# Changing a nanobody against an MGMT family protein

The surface this nanobody covers is a mostly helical patch on an MGMT family protein, where greasy side chains lie between an arginine at one end and exposed backbone at the other. The structures and outcomes here all come from computer predictions of the interface, and none has been measured.

The target: MVLAERMLEMVRSVPAGRVVSYGDIAAAAGSPSARLAGTVLSALADDSVPWHRVVKADGRFAAHLADTQTALLRAEGVWVEDGRVVPLTRFRHRFDG

The starting nanobody: QVQLQESGGGLVQAGGSLKLSCTASGLRFSAVSVGWFRQIARKKREFVASIDDTGTTTNYLDSVKGRFIISRDDAKNTLYLQMNSLKPEDTAVYYCAAAFAAVPEFVDRDIAYWGQGTQVTVSS

The two are predicted to dock like this:
Amino acid sequence: MVLAERMLEMVRSVPAGRVVSYGDIAAAAGSPSARLAGTVLSALADDSVPWHRVVKADGRFAAHLADTQTALLRAEGVWVEDGRVVPLTRFRHRFDG
Amino acid sequence: QVQLQESGGGLVQAGGSLKLSCTASGLRFSAVSVGWFRQIARKKREFVASIDDTGTTTNYLDSVKGRFIISRDDAKNTLYLQMNSLKPEDTAVYYCAAAFAAVPEFVDRDIAYWGQGTQVTVSS
Repeated sequence: MVLAERMLEMVRSVPAGRVVSYGDIAAAAGSPSARLAGTVLSALADDSVPWHRVVKADGRFAAHLADTQTALLRAEGVWVEDGRVVPLTRFRHRFDG
Repeated sequence: QVQLQESGGGLVQAGGSLKLSCTASGLRFSAVSVGWFRQIARKKREFVASIDDTGTTTNYLDSVKGRFIISRDDAKNTLYLQMNSLKPEDTAVYYCAAAFAAVPEFVDRDIAYWGQGTQVTVSS
């Protein structure tokens, strides 16, 4: 399995109303690189991949995505304040592995 | 799925020019470094040129510097290689290659996607 496809598969497994960080995706796929997880999503994610459920380590969104990501997460019942999931711990999904 | 398609190869006399193109589908170019490798018959593929995801950093094999110019047009998802002052030793199959921008080196083992290759033949 190509590492990029493992990362997309991990993102697809995140339930509605939950979020993970780029670092969580990387670790679950066997990579130390949160930056690679972000790049993979940017290069490959289509509308079948719930990219909006992936956030930075502090719960913030990438600036260019913030308005769209806020709307999508709020529609799933996630609390969002100023481009950030607050509190992150309430909504964080854990991969069981 | 992801596909890279090269075009523009062919037969050319020494001293001539060719321009190779590589068009991508299923992959957003803005998130990748892209470049060219070539394979001379019965030898391992060698790096020729690369251009990073921002288009600001280019690298070239020493033997092609000053003769080859790599460029990208992200609106068309297309990578180019302008090859000038061609020599018989440039004869090879040329491959388009893409690596995710987060990958620190543009080397064969770290390439995520390869094209099918296009033959360039330089006659004397």

Residues are numbered sequentially along each chain, without an antibody numbering scheme. At the start, the binder's CDR3 loop lays F100 across the target's A4, L36, T39, V40, A43 and L44, and sets A102 against the target's R35 and L36. In CDR1, the binder's A31 rests on the target's S42 and A43, while R28 hydrogen-bonds to the backbone of S42, A43 and A45. A script picks the changes, and each round builds on the running best, which is initially the starting nanobody.

1. My guess, from the prediction, is that D53→H with V103→F strengthens binding. Position 53, in CDR2, makes no lasting contact with either side chain. V103, in CDR3, has none either, but F103 reaches the target's M1 and L36, and the binder's F100 and A112 now also lie against M1. The longer aromatic side chain plausibly extends the greasy contact, though a contribution from H53 can't be excluded. Both changes carry forward.

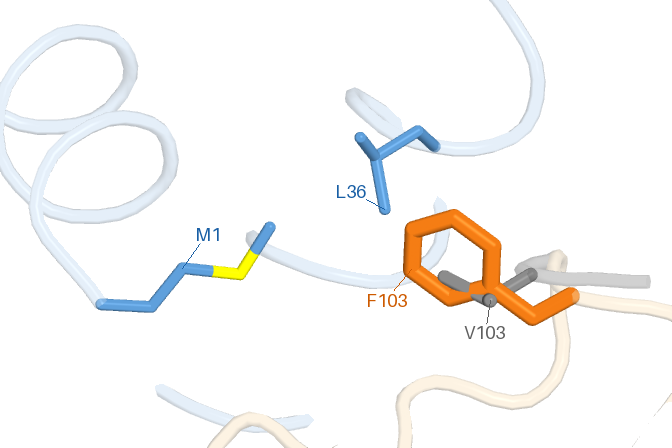
V103→F beside the target's M1 and L36, with the old side chain in gray, the new one in orange and target residues in blue. Each close-up shows one of several predicted models, with close polar atoms joined by dashes; the discussion ignores those that don't recur across predictions.

2. Let's talk about A102→R with Y113→F. The pair is predicted to hurt binding badly, and the model no longer places the nanobody reliably. A102 fits against the target's R35 and L36, so an arginine there would bring both bulk and a positive charge next to R35. Y113, in CDR3, only grazes the target's M1, A4 and L44, and loses just a hydroxyl. Crowding at 102 seems the likelier cause, and neither change stays.

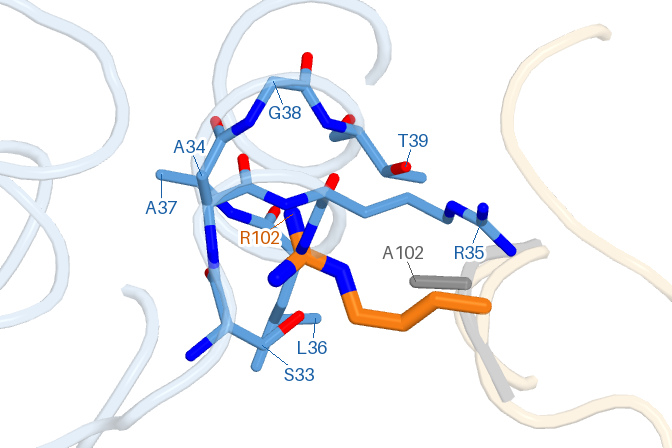
A102→R laid onto the earlier design's pose, with the target's S33 through T39.

3. L27→R with R28→K appears to impair predicted binding severely, leaving no trustworthy bound structure. The binder's L27 only brushes the target's A43 and L44, whereas R28 hydrogen-bonds to the backbone of L41, S42, A43 and A45 at the end of the helix. Lysine keeps the charge but lacks arginine's flat, forked tip, which can reach several backbone oxygens at once. That may be the loss, although the new charge at 27 could also matter. The running best stands.

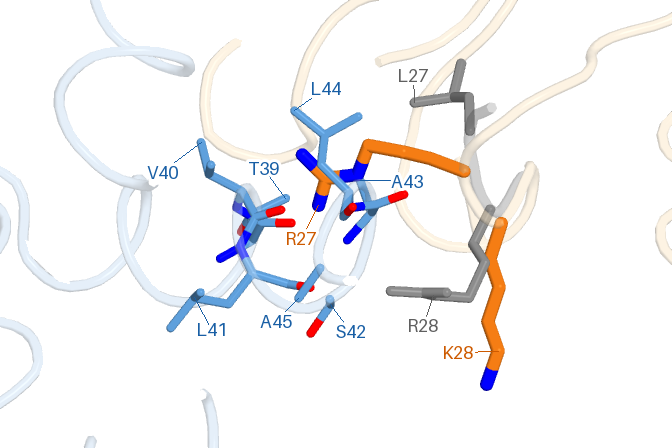
R28→K and L27→R laid onto the earlier design's pose, with the target's T39 through A45.

4. Benchmarked against the running best, the variant with V34→M and A102→G ranks far lower for predicted binding, and its placement is uncertain. Glycine removes the methyl group that sits against the target's R35 and L36, and it can make a loop floppier. V34, in CDR1, has no stable target contact, so methionine would presumably act through the nanobody's own packing. Either could be responsible, and both are dropped.

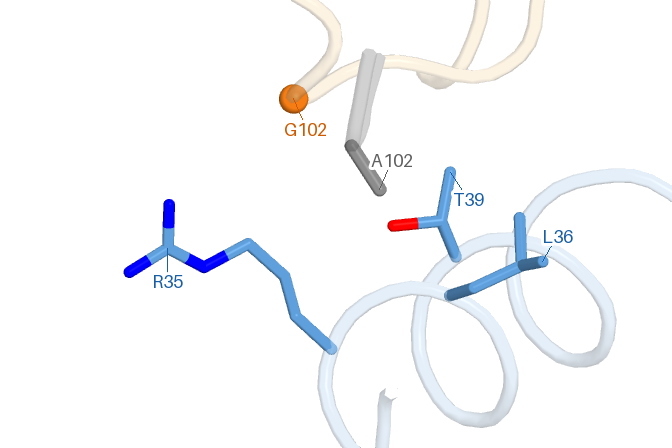
A102→G laid onto the earlier design's pose, with the target's R35, L36 and T39.

5. My guess is that V34→M with F103→I weakens binding greatly, since the prediction falls far below the running best and finds no dependable pose. Isoleucine is still greasy, but it is shorter than phenylalanine and branches near the backbone, so it may not reach the target's M1 and L36. V34→M is shared with the previous round, however, and could account for both results. The running best is unchanged.

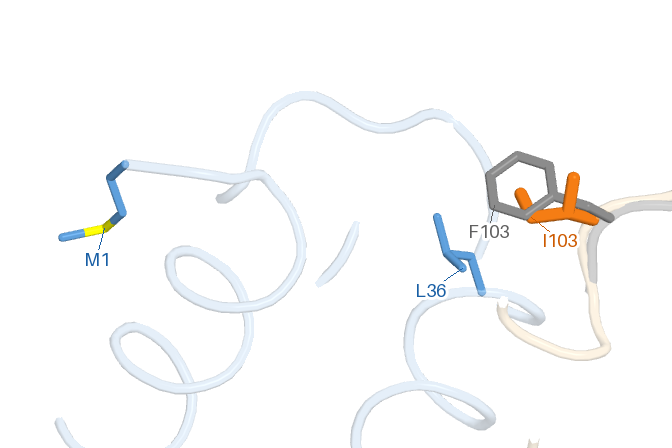
F103→I with the target's M1 and L36.

6. Let's talk about R28→L with F100→L. Together they do heavy damage to predicted binding, and no convincing complex emerges. Leucine at 28 has no side-chain hydrogen bonds to offer the target's backbone. Leucine at 100 offers less surface than the ring that spans the target's patch from M1 and A4 to L44. With both main anchors altered at once, the loss can't be divided between them. Neither change is kept.

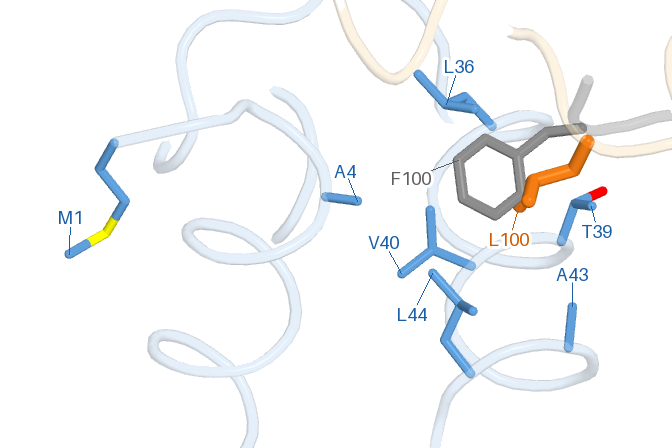
F100→L with the target's M1, A4, L36, T39, V40, A43 and L44.

7. L27→F with F100→I appears to impair binding sharply in the model, which can't settle on a pose. The binder's R28 is intact this time, and L27 has only a glancing contact with the target's A43 and L44, so suspicion falls on position 100. Isoleucine probably can't cover the target's L36, V40 and L44 as a flat ring does, though a bulkier residue at 27 might disturb CDR1. Both are discarded.

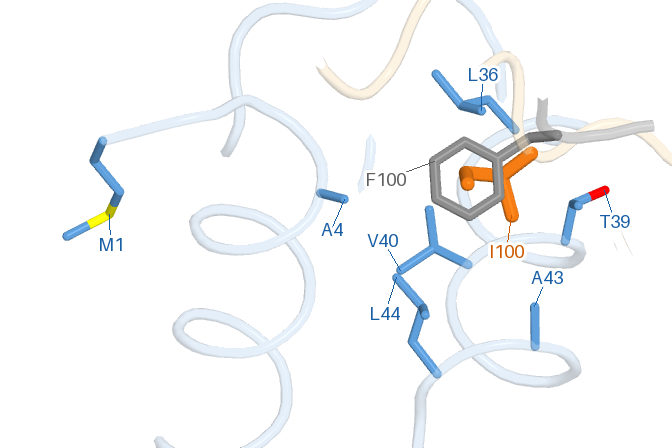
F100→I with the target's M1, A4, L36, T39, V40, A43 and L44.

8. Benchmarked against the running best, the variant with F103→V and D110→N ranks lower for predicted binding, without a reliable pose. Going back to valine removes the ring that lies on the target's M1 and L36, and the drop fits the idea that this reach is useful. D110, in CDR3, has no regular target contact, so the contacts say nothing about the cost of neutralizing it. The running best keeps F103 and D110.

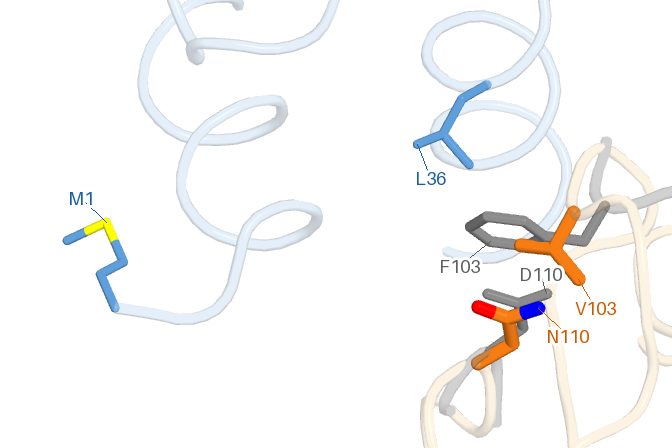
F103→V and D110→N, with the target's M1 and L36.

9. My guess, going by the model, is that A101→T with P104→D strengthens binding. In CDR3, A101 only skims the target's T39 and P104 makes no sustained contact. Now T101 forms a backbone hydrogen bond to the target's R35, and D104 forms a salt bridge with the same arginine. A negative side chain is a natural partner for R35, and removing proline may let the loop adjust, but the two changes can't be credited separately. Both join the running best.

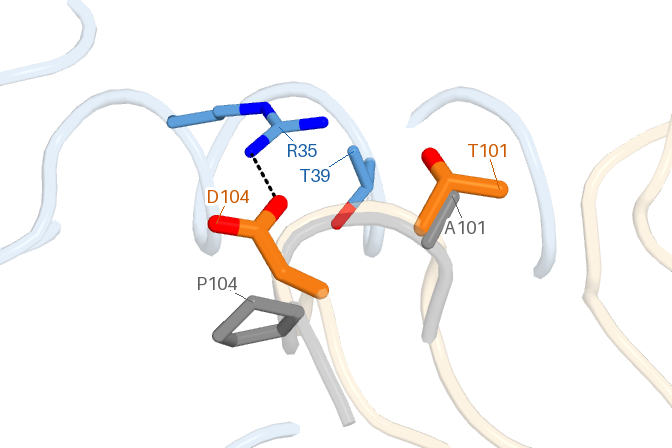
A101→T and P104→D, with the target's R35 and T39.

10. Let's talk about A31→R with S33→N. This CDR1 pair is predicted to help binding a great deal. The binder's R31 keeps alanine's packing against the target's S42 and A43 and adds a hydrogen bond to S42. Arginine suits such a spot, with a stem that can lie on the helix and a polar tip for the serine. Position 33 has no persistent contact before or after, so R31 offers the more visible explanation. Both changes carry forward.

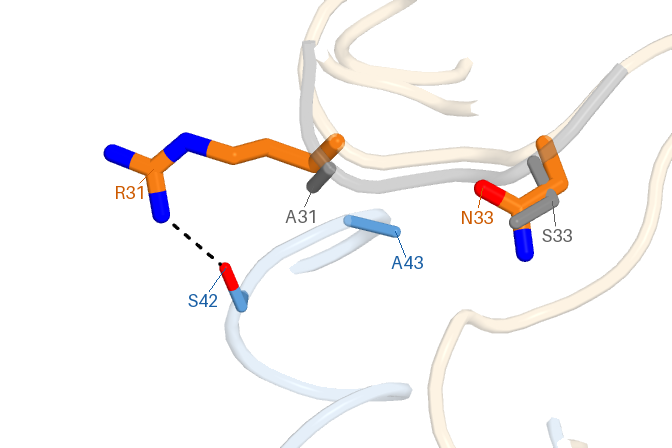
A31→R and S33→N, with the target's S42 and A43.

11. G26→R with A102→M appears to impair predicted binding heavily. In CDR1, G26 only grazes the target's L44, while R26 makes a salt bridge with the target's D46. The binder's Y113 also gains a hydrogen bond to the target's E5. But M102 loses alanine's packing on the target's R35, L36 and T39 and its backbone hydrogen bond to R35. The binder's T101 and D104 let go of R35 too, and F103 leaves L36. Methionine may be too large, prying CDR3 away, or R26 may draw the binder aside. The new polar contacts don't compensate, and neither change stays.

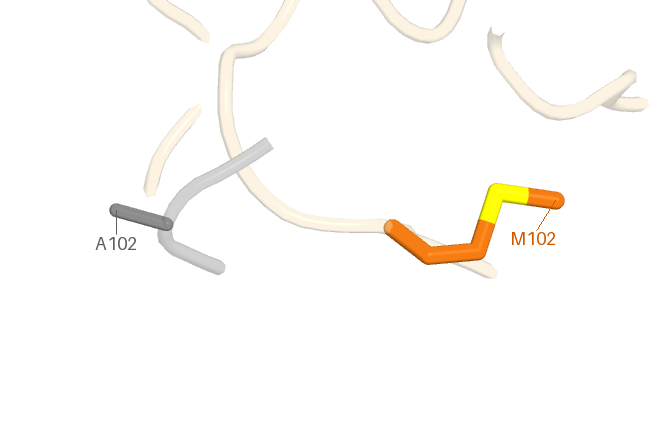
A102→M, with the earlier binder laid onto the new pose and no target residue near enough to draw.

12. Benchmarked against the running best, the variant with L27→F and R31→G ranks far lower for predicted binding, and the model is unsure where it sits. Glycine gives up the side chain that hydrogen-bonds to the target's S42 and rests on S42 and A43. That is a plausible cause, but L27→F also features in round 7's decline, so a ring near the target's A43 and L44 may be a problem too. Both are set aside.

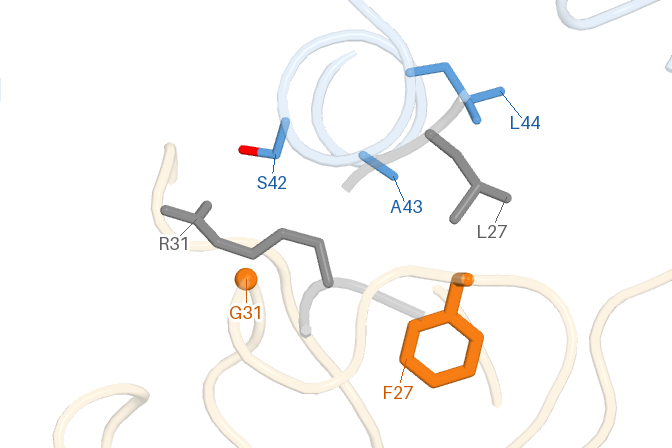
R31→G and L27→F, with the target's S42, A43 and L44.

13. My guess is that F100→T with T101→N weakens binding drastically, as the prediction ranks it far lower and yields no credible pose. Threonine is small and partly polar, a poor substitute for a ring on the target's greasy patch. The binder's T101 bonds to the target's R35 through its backbone, which asparagine could also do in principle, so the loss of F100 looks more important. The running best holds.

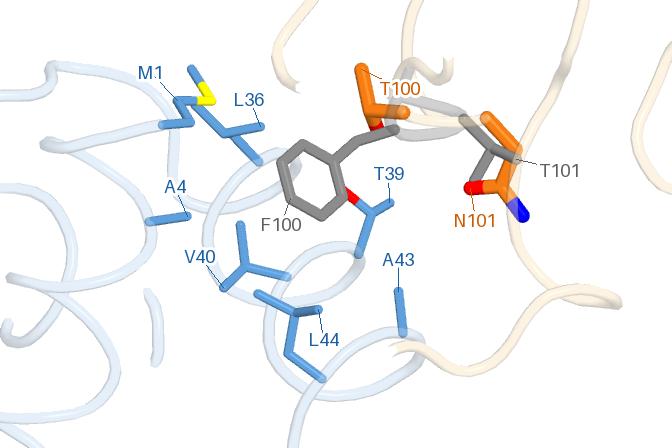
F100→T and T101→N laid onto the earlier design's pose, with the target's M1, A4, L36, T39, V40, A43 and L44.

14. Let's talk about F100→M with Y113→V. They hurt modelled binding severely, and the bound arrangement becomes uncertain. Methionine is greasy and fairly long, but it is flexible and lacks phenylalanine's broad face. Valine, meanwhile, removes the tyrosine ring that now rests on the target's M1. Both changes probably thin out the same hydrophobic contact, and neither is retained.

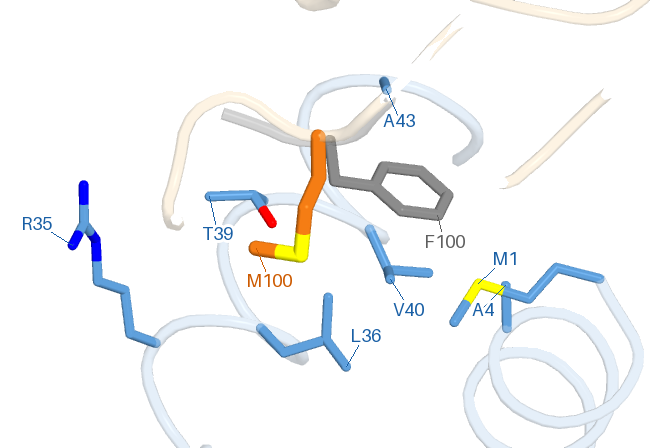
F100→M laid onto the earlier design's pose, with the target's M1, A4, R35, L36, T39, V40 and A43.

15. R31→A with T101→A appears to impair predicted binding greatly. The binder's A31 still lies against the target's S42 and A43, but the hydrogen bond to S42 is gone. A101 keeps the backbone hydrogen bond to the target's R35, so that bond doesn't require threonine. The contacts point toward R31, although threonine could help shape the loop. N33 and D104, both still present, aren't enough to preserve the earlier gains. R31 and T101 stay in the running best.

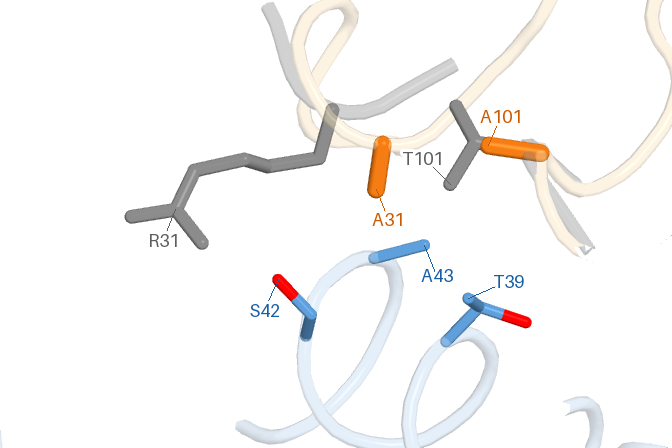
R31→A and T101→A, with the target's T39, S42 and A43.

16. Benchmarked against the running best, the variant with F100→L and A102→E ranks far lower for predicted binding, with no secure placement. Leucine again shrinks the binder's main hydrophobic contact. Glutamate might seem a good partner for the target's R35, but position 102 also sits against L36 and T39, where a larger, charged side chain may not fit. Either change could explain the result, and neither is adopted.

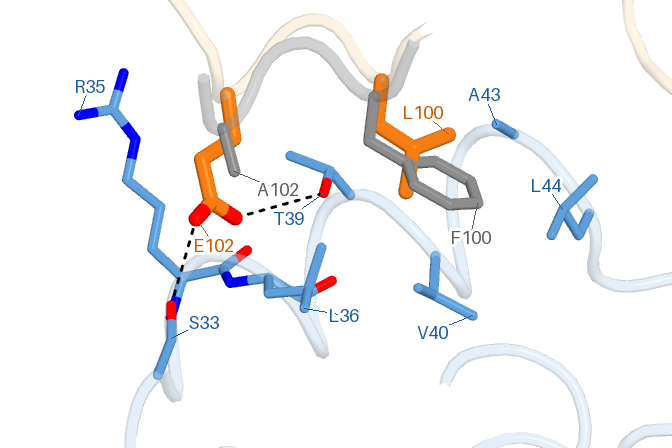
F100→L and A102→E, with the target's S33, R35, L36, T39, V40, A43 and L44.

The best design overall is the one from round 10, which carries A31→R, S33→N, D53→H, A101→T, V103→F and P104→D. It is predicted to bind far better than the starting nanobody, and its interface is modelled with confidence.

The final nanobody: QVQLQESGGGLVQAGGSLKLSCTASGLRFSRVNVGWFRQIARKKREFVASIDHTGTTTNYLDSVKGRFIISRDDAKNTLYLQMNSLKPEDTAVYYCAAAFTAFDEFVDRDIAYWGQGTQVTVSS

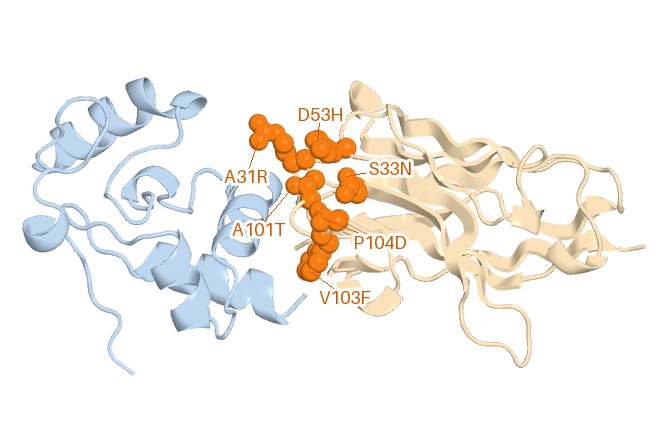
The whole final complex, with the target in pale blue, the binder in pale orange and the side chains that differ from the start as orange spheres.

What does this target want from a binder? Every change comes paired with another, so the lessons for single positions are inferences. The predictions favor phenylalanine at binder position 100, spread over the target's M1, A4, L36, T39, V40, A43 and L44. Around it, they favor a second ring at 103 for the target's L36, with A112 and Y113 against M1. For the target's R35, they favor an acidic side chain at 104 and backbone hydrogen bonds from T101 and a small alanine at 102. At the far end of the helix, they favor arginines at 28 and 31, the first for the target's exposed backbone and the second for S42.

The predictions argue against replacing F100 with a non-aromatic residue, shortening F103, enlarging A102 or cutting it to glycine, and giving up either CDR1 arginine. They also lend no support to a bulkier residue at 27, methionine at 34, or a new salt bridge at the edge that comes at the cost of CDR3's hold on the target's R35 and L36.